Biochemist: An exposed helical glutamate marks this site on a Helicobacter bizzozeronii DNA transformation competence protein. The binder is a nanobody, numbered sequentially.

Target: MLLPLKETQHHFVDFANQDKHYAIIQRADESITSNQALVRSLVGTYILNRESINHIDDQIRYESVRLQSSQKVWEVFENLVASKHSIYTNAKMDRDIKVINIALLKDSSAQNIASVQIVAKLFYEGKPTYEKRYHITLSYAFNTPKLDYEPMPKNPTGFEVNAYSIVELSPLKNP

Starting nanobody: EVQLVESGGGLVQAGGSLRLSCVASGISLSGHSLAWYRQPPGNERDWVATINKSGTEYADSVKGRFTVSRDNAKNTLYLQMNSLEPEDTATYYCWDASHLIWGQGTLVTVSS

Predicted complex (target, then binder):
Amino acid sequence: MLLPLKETQHHFVDFANQDKHYAIIQRADESITSNQALVRSLVGTYILNRESINHIDDQIRYESVRLQSSQKVWEVFENLVASKHSIYTNAKMDRDIKVINIALLKDSSAQNIASVQIVAKLFYEGKPTYEKRYHITLSYAFNTPKLDYEPMPKNPTGFEVNAYSIVELSPLKNP
Amino acid sequence: EVQLVESGGGLVQAGGSLRLSCVASGISLSGHSLAWYRQPPGNERDWVATINKSGTEYADSVKGRFTVSRDNAKNTLYLQMNSLEPEDTATYYCWDASHLIWGQGTLVTVSS
């Protein structure tokens, strides 16, 4: 009759191996579930930062997207923001995002792929105009973070989106 | 501090030309997606032209008359405006899509 020991604290294992790196803390007995939850949180936050527009903290969210995007993914997004269709340049328009679900695909040939559904609500002068559904497919990786000597590293997990596809689904009923 | 400063606006007769400049400080414009917008008196800000690594794009109303360009050595975005019409009267703004930054604007007035 062996009693299981409480696997109390494996989330400090990475603590001493990095200069100013703040490691992701994981419990060993929860590693698979905790890693998937962390990945869903990173994917969801990236999408919220990229797809939301509120004219309040857009620059902060925009910087996060830039730091967590490959050069190719970033250039496509930046070109869209600079285009005639950009809503970033219309102070009367806001876009609210709700993430409906995030599905992580396991072990697809060393590719990390997320399949995400969102609802986007577009507002003009504070009034809802349209509500649209999108399916997002993205690939991601965790790169070794480039440590700088700033007191707060900007991308400590090394999370990076390497491919990003967004497709509109069937339109929702107009408000 | 990061700033975009437009200059080169003024009063010009219809058919004339002006070159607008947008000088960046505190940030390099090299490789950025950049645009010109204009705000006619009493109206909303309208897109005029975009320049990025893939090329340039223009609003239909200015195609063939306006040319956007950049000089990375001077950290400057340009808008060459030819064959100006009274409808081109507006405050012209530069926009850096890489950092979501506007300039302060330069007024262009085209008299008939």
């Amino acid at each position: 009759m062996l009693l299981p020991l409480k696997e109390t604290q494996h989330h400090f294992v990475d603590f001493a191996n990095q200069d100013k790196h703040y490691a992701i803390i994981q419990r060993a007995d929860e590693s698979i579930t905790s890693n998937q939850a962390l990945v869903r949180s990173l994917v969801g936050t990236y999408i919220l930062n990229r797809e939301s527009i509120n004219h309040i903290d857009d620059q902060i969210r925009y910087e996060s997207v830039r730091l967590q995007s490959s050069q190719k993914v970033w250039e496509v997004f930046e070109n869209l923001v600079a285009s005639k269709h950009s809503i970033y340049t219309n102070a009367k328009m806001d876009r609210d995002i709700k993430v409906i679900n995030i599905a992580l695909l396991k072990d697809s040939s060393a590719q990390n792929i997320a399949s995400v559904q969102i609802v986007a609500k577009l507002f003009y002068e504070g009034k809802p105009t349209y509500e649209k559904r999108y399916h997002i497919t993205l690939s991601y990786a965790f790169n070794t973070p480039k440590l700088d000597y700033e007191p707060m590293p900007k991308n400590p997990t090394g999370f990076e989106v390497n491919a990003y596809s967004i497709v509109e689904l069937s339109p929702l009923k107009n408000p | 501090e990061v700033q975009l400063v437009e200059s080169g606006g003024g009063l010009v007769q219809a058919g004339g030309s002006l070159r607008l400049s947008c000088v960046a400080s505190g940030i390099s414009l090299s490789g950025h997606s950049l645009a010109w917008y204009r705000q006619p008196p009493g109206n909303e800000r309208d897109w005029v032209a975009t320049i990025n690594k893939s090329g340039t794009e223009y609003a239909d109303s200015v195609k063939g008359r306006f040319t956007v360009s950049r000089d990375n050595a001077k950290n400057t975005l340009y808008l060459q405006m030819n064959s100006l019409e009274p409808e081109d009267t507006a405050t012209y703004y530069c926009w850096d899509a890489s950092h979501l930054i506007w300039g302060q604007g330069t007024l262009v007035t085209v008299s008939s």

Structural biologist: That glutamate is the target's Glu78. Structures and binding effects here are computed, not measured. Substituted residues are always the nanobody's, and their partners the target's.

Biochemist: CDR3's Ser98 hydrogen-bonds to Glu78. With asparagine in its place, does predicted binding drop?

Structural biologist: Yes, sharply. No convincing complex emerges, so the cause is unclear.

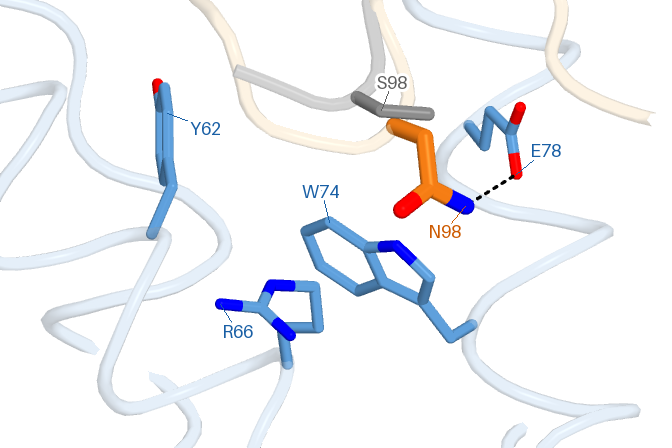
Asparagine in place of Ser98 near Arg66 and Glu78, with old side chains gray, new ones orange and target residues blue. Each close-up shows one of several predicted models, with close polar atoms joined by dashes; a bond that most other predictions lack is treated as absent in the text.

Biochemist: CDR3's Leu100 lies against Asp58, Gln59, Tyr62 and Tyr88. Does phenylalanine there favour binding?

Structural biologist: It seems neutral in the model, so leucine stays. The ring trades Tyr88 for Phe77 and Val81, perhaps an even hydrophobic exchange.

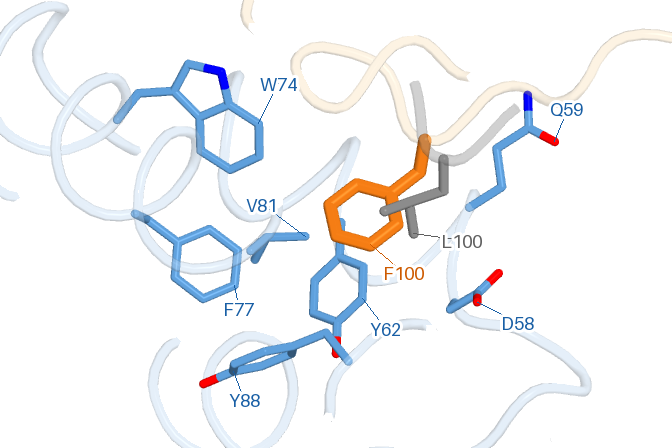
Phenylalanine in place of Leu100, near Tyr62, Phe77 and Val81.

Biochemist: Is isoleucine in place of Leu100 expected to strengthen binding?

Structural biologist: No, it is predicted to weaken it greatly, leaving no reliable pose. Branching beside the backbone may fit poorly here.

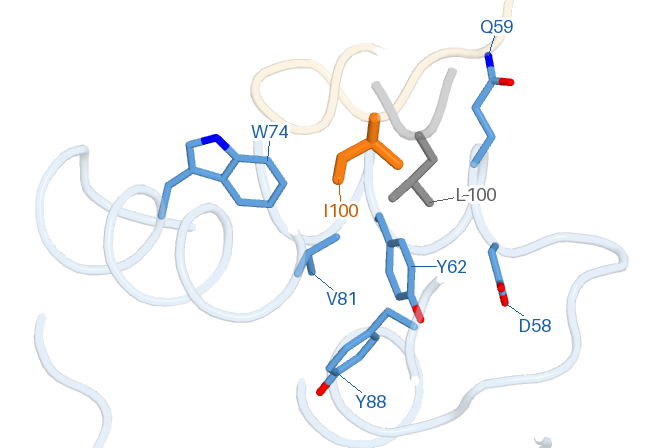
Isoleucine in place of Leu100, near Gln59 and Tyr62.

Biochemist: How is binding affected by tyrosine in place of Leu100?

Structural biologist: Negatively, by prediction. It hydrogen-bonds to Asp58 and Tyr88's backbone, but the nanobody's Thr50 and Asn52 lose packing. Accommodating the hydroxyl may shift the interface.

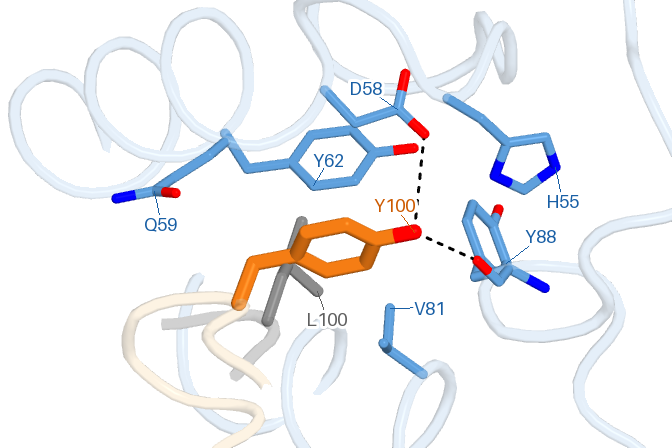
Tyrosine in place of Leu100, near Asp58 and Tyr88.

Biochemist: CDR2's Asn52 rests against Asn79. Estimate the effect of histidine there.

Structural biologist: It is expected to maintain binding. Histidine makes the same contact, apparently adding nothing, so asparagine stays.

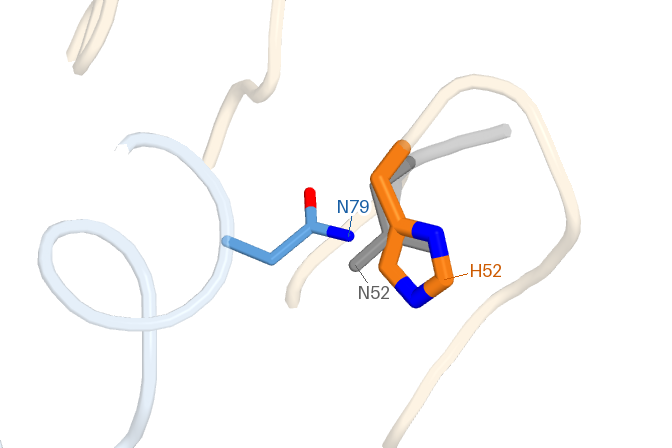
Histidine in place of Asn52, beside Asn79.

Biochemist: Take phenylalanine in place of Asn52, valine in place of Leu100, and serine in place of CDR3's Ala97, which touches Tyr62, Val81 and Ala82. Is this mutant a downgrade?

Structural biologist: Yes, a large predicted one, with no dependable pose. Valine branches like isoleucine, but no substitution can be singled out.

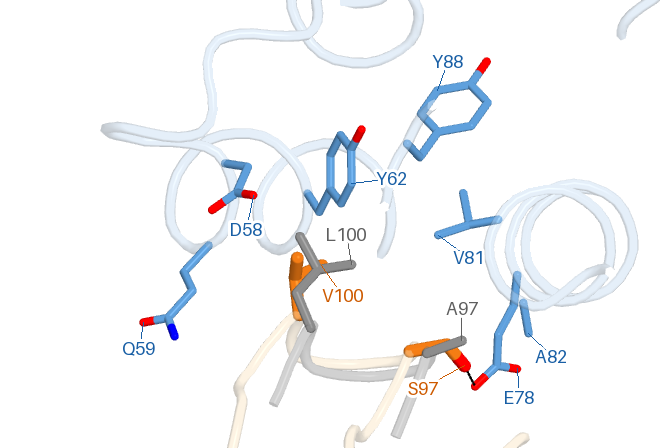
Valine in place of Leu100 and serine in place of Ala97, near Tyr62 and Val81.

Biochemist: Next come tyrosine in place of Asn52, isoleucine in place of Ser98, and phenylalanine in place of CDR3's His99, whose backbone bonds to Gln59. Does binding fall?

Structural biologist: Yes, in the model. Tyrosine and phenylalanine keep the old contacts, but isoleucine touches Glu78 without hydrogen-bonding, and the nanobody's Ala97 loses Tyr62 and Val81. Either loss might contribute.

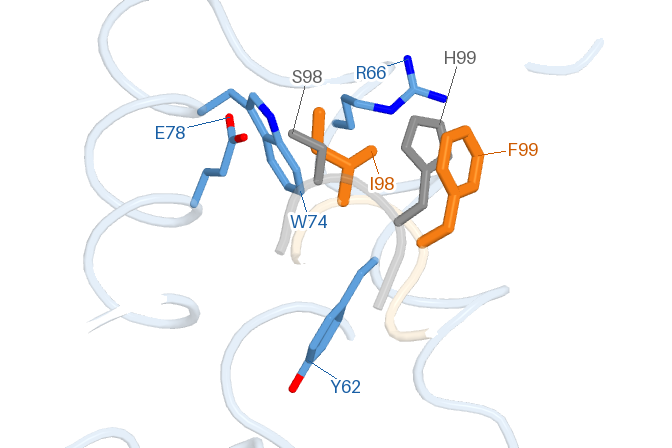
Isoleucine in place of Ser98 and phenylalanine in place of His99, near Arg66 and Glu78.

Biochemist: Combine asparagine in place of Ser98, phenylalanine in place of Leu100, and threonine in place of CDR2's Ser54, which grazes Asn79. Favourable or unfavourable?

Structural biologist: Favourable, by prediction, making this the best design so far. Asn98 bonds to Glu78 and Arg66, Phe100 meets Gln59, Tyr62 and Val81, and Thr54 makes no lasting contact. Neither CDR3 substitution helps alone, so they may depend on each other or on the threonine.

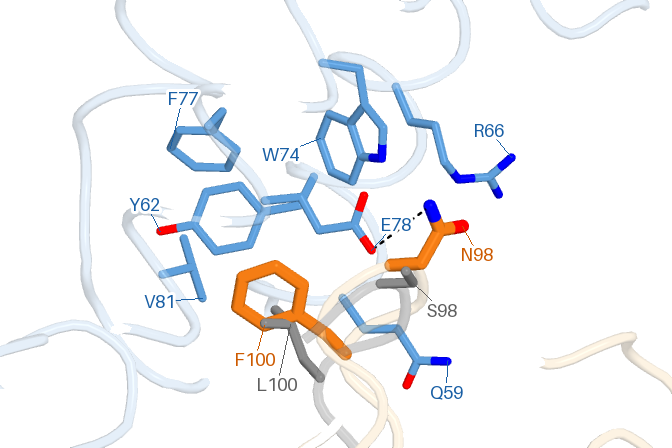
Phenylalanine in place of Leu100 and asparagine in place of Ser98, near Tyr62, Arg66 and Glu78.

Biochemist: From there, take asparagine in place of CDR1's Ser33, which bonds to Glu78 and Asn79. In CDR3, add histidine in place of Trp95, which covers Val81, Ala82 and Thr89, and tyrosine in place of Ile101, which brushes Gln59. Is binding predicted to strengthen?

Structural biologist: No, it is predicted to be far weaker, with no trustworthy pose. Crowding at 33 or lost hydrophobic surface at 95 might be responsible.

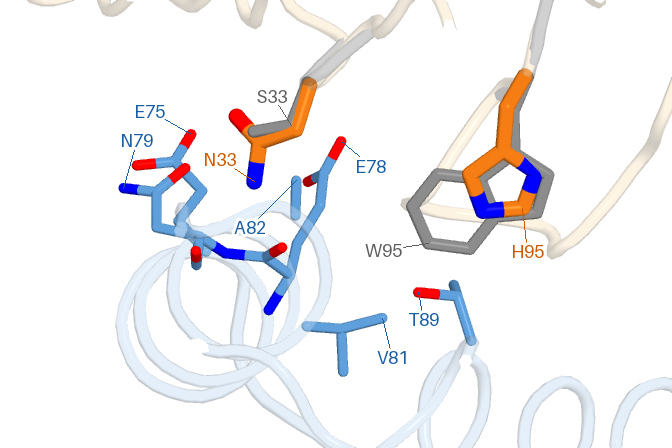
Asparagine in place of Ser33 and histidine in place of Trp95, overlaid on the earlier pose near Glu78 and Val81.

Biochemist: In CDR2, Thr50 touches Ala82 and bonds to its backbone, while Glu57 lies against Lys84. How do serine in place of Thr50 and lysine in place of Glu57 affect binding?

Structural biologist: Very negatively, in a prediction that finds no settled pose. Lysine might repel Lys84, and serine lacks threonine's methyl for packing.

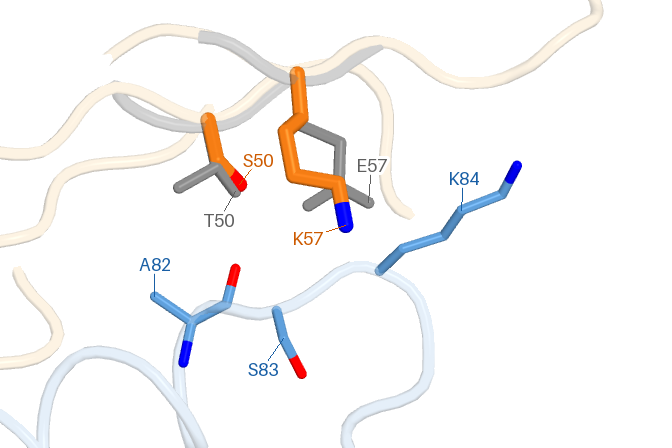
Serine in place of Thr50 and lysine in place of Glu57, overlaid on the earlier pose near Ala82 and Lys84.

Biochemist: CDR2's Lys53 forms a salt bridge with Glu75. Estimate the effect of isoleucine there, with arginine in place of Asn98 and tryptophan in place of Phe100.

Structural biologist: Computed binding holds level, and the mutant isn't kept. Isoleucine loses Glu75, but arginine pairs with Glu75 and Glu78, and tryptophan adds Asp58 and Thr89. Gains and losses may cancel.

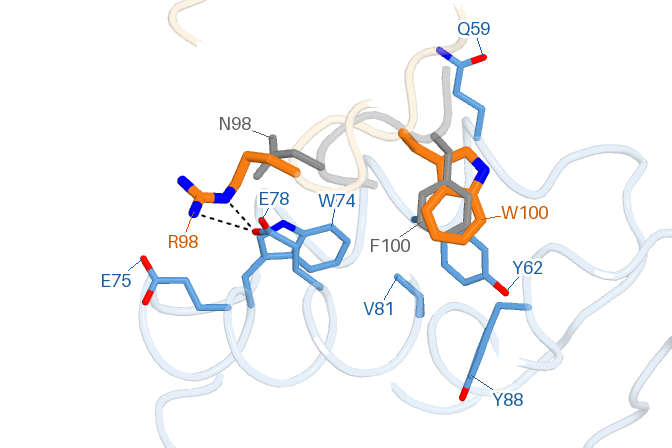
Tryptophan in place of Phe100 and arginine in place of Asn98, near Tyr62, Glu75 and Glu78.

Biochemist: Consider alanine in place of Ser33, which bonds to Glu78 and Asn79, and arginine in place of His99, now against Arg66. A downgrade from the best design so far?

Structural biologist: No, a predicted upgrade, and both carry forward. Ala33 loses Asn79 but keeps its backbone bond to Glu78, suggesting the hydroxyl is dispensable. Arg99 lies against Arg66 despite their like charges, and Asn98's backbone switches from Arg66 to Trp74. These contacts don't readily explain the gain.

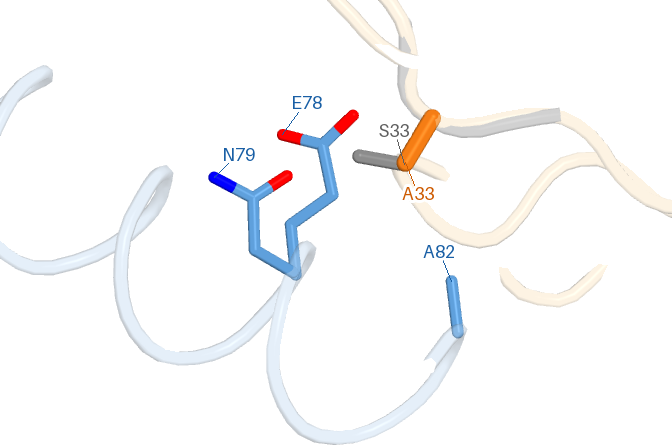
Alanine in place of Ser33, near Glu78 and Asn79.

Biochemist: In CDR1, Ser30 has no regular partner and His32 skims Glu78. With lysine in place of each, and serine in place of Asn98, does binding decline?

Structural biologist: Yes, in the model. Neither lysine gains a contact, while serine loses the Trp74 bond and the packing against Glu78, plausibly the cost.

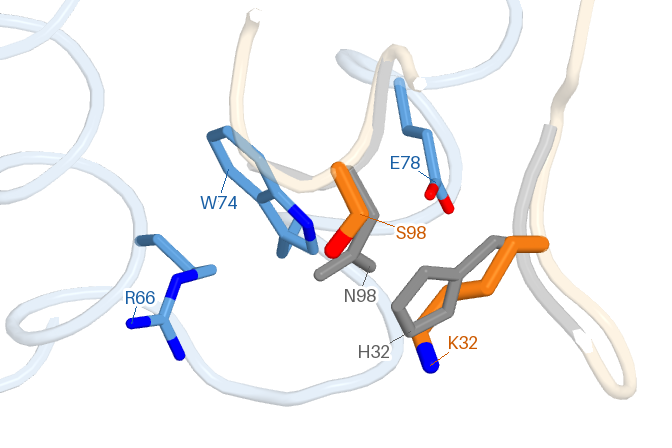
Serine in place of Asn98 and lysine in place of His32, near Trp74 and Glu78.

Biochemist: Trp95 still covers Val81, Ala82 and Thr89. Does phenylalanine in its place favour binding?

Structural biologist: It does, by prediction, and is kept. The smaller ring retains Val81 and Thr89, while the nanobody's Asn52 and Glu44 gain hydrogen bonds to Asn79 and Tyr124. Less bulk may let the surfaces settle together.

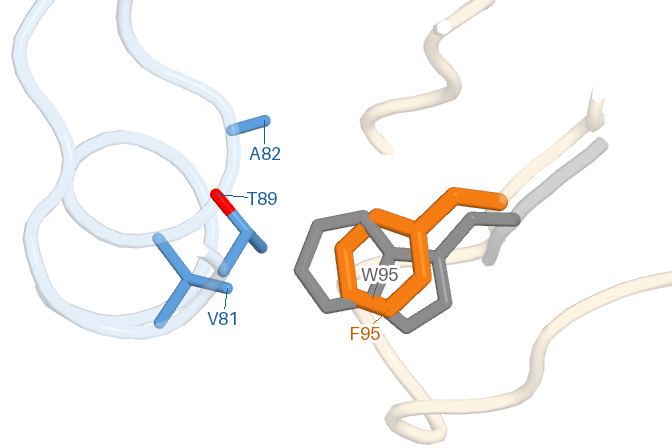
Phenylalanine in place of Trp95, near Val81 and Thr89.

Biochemist: Take tyrosine in place of Ala33, against Glu78; arginine in place of Lys53, paired with Glu75; and tryptophan in place of Phe100, beside Tyr62. Is binding expected to strengthen?

Structural biologist: No, modelled binding weakens greatly, with no credible pose. Tryptophan is tolerated in an earlier mutant, so crowding at 33 is a suspect, though unproven.

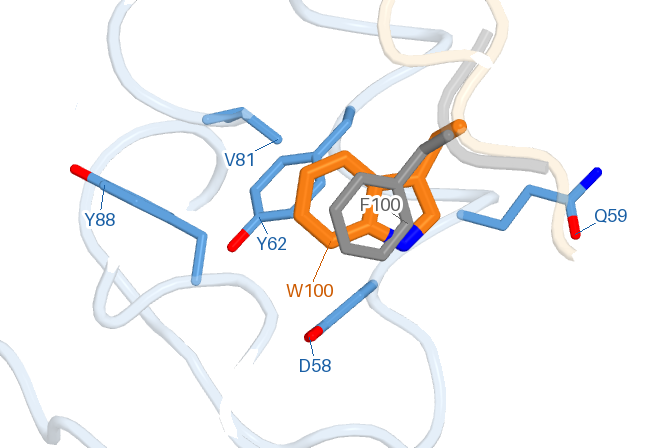
Tryptophan in place of Phe100, near Tyr62 and Val81.

Biochemist: Which design is best overall?

Structural biologist: The one carrying Ala33, Thr54, Phe95, Asn98, Arg99 and Phe100, predicted to bind far better than the start. In its confidently modelled interface, Arg99 also pairs with the target's Glu63.

Final nanobody: EVQLVESGGGLVQAGGSLRLSCVASGISLSGHALAWYRQPPGNERDWVATINKTGTEYADSVKGRFTVSRDNAKNTLYLQMNSLEPEDTATYYCFDANRFIWGQGTLVTVSS

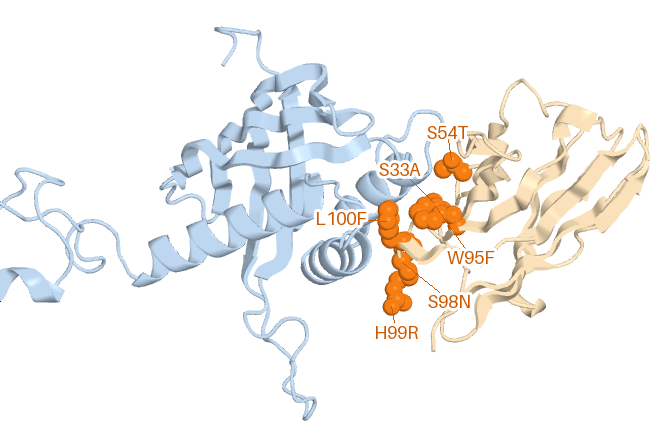
The final complex, with target pale blue, nanobody pale orange and changed side chains as orange spheres.

Biochemist: What does this target want?

Structural biologist: The predictions favour phenylalanine at nanobody position 95, over Val81 and Thr89, and phenylalanine or leucine at 100, against Tyr62. Around Glu78, they favour a small residue at 33 and a hydrogen-bonding side chain at 98, with asparagine succeeding only in combination. The nanobody's Thr50, Lys53 and framework Glu44 supply polar contacts to Ala82, Glu75 and Lys92. The models disfavour isoleucine or tyrosine at 100 and, less certainly because those substitutions come in groups, bulk at 33 and positive charge facing Lys84.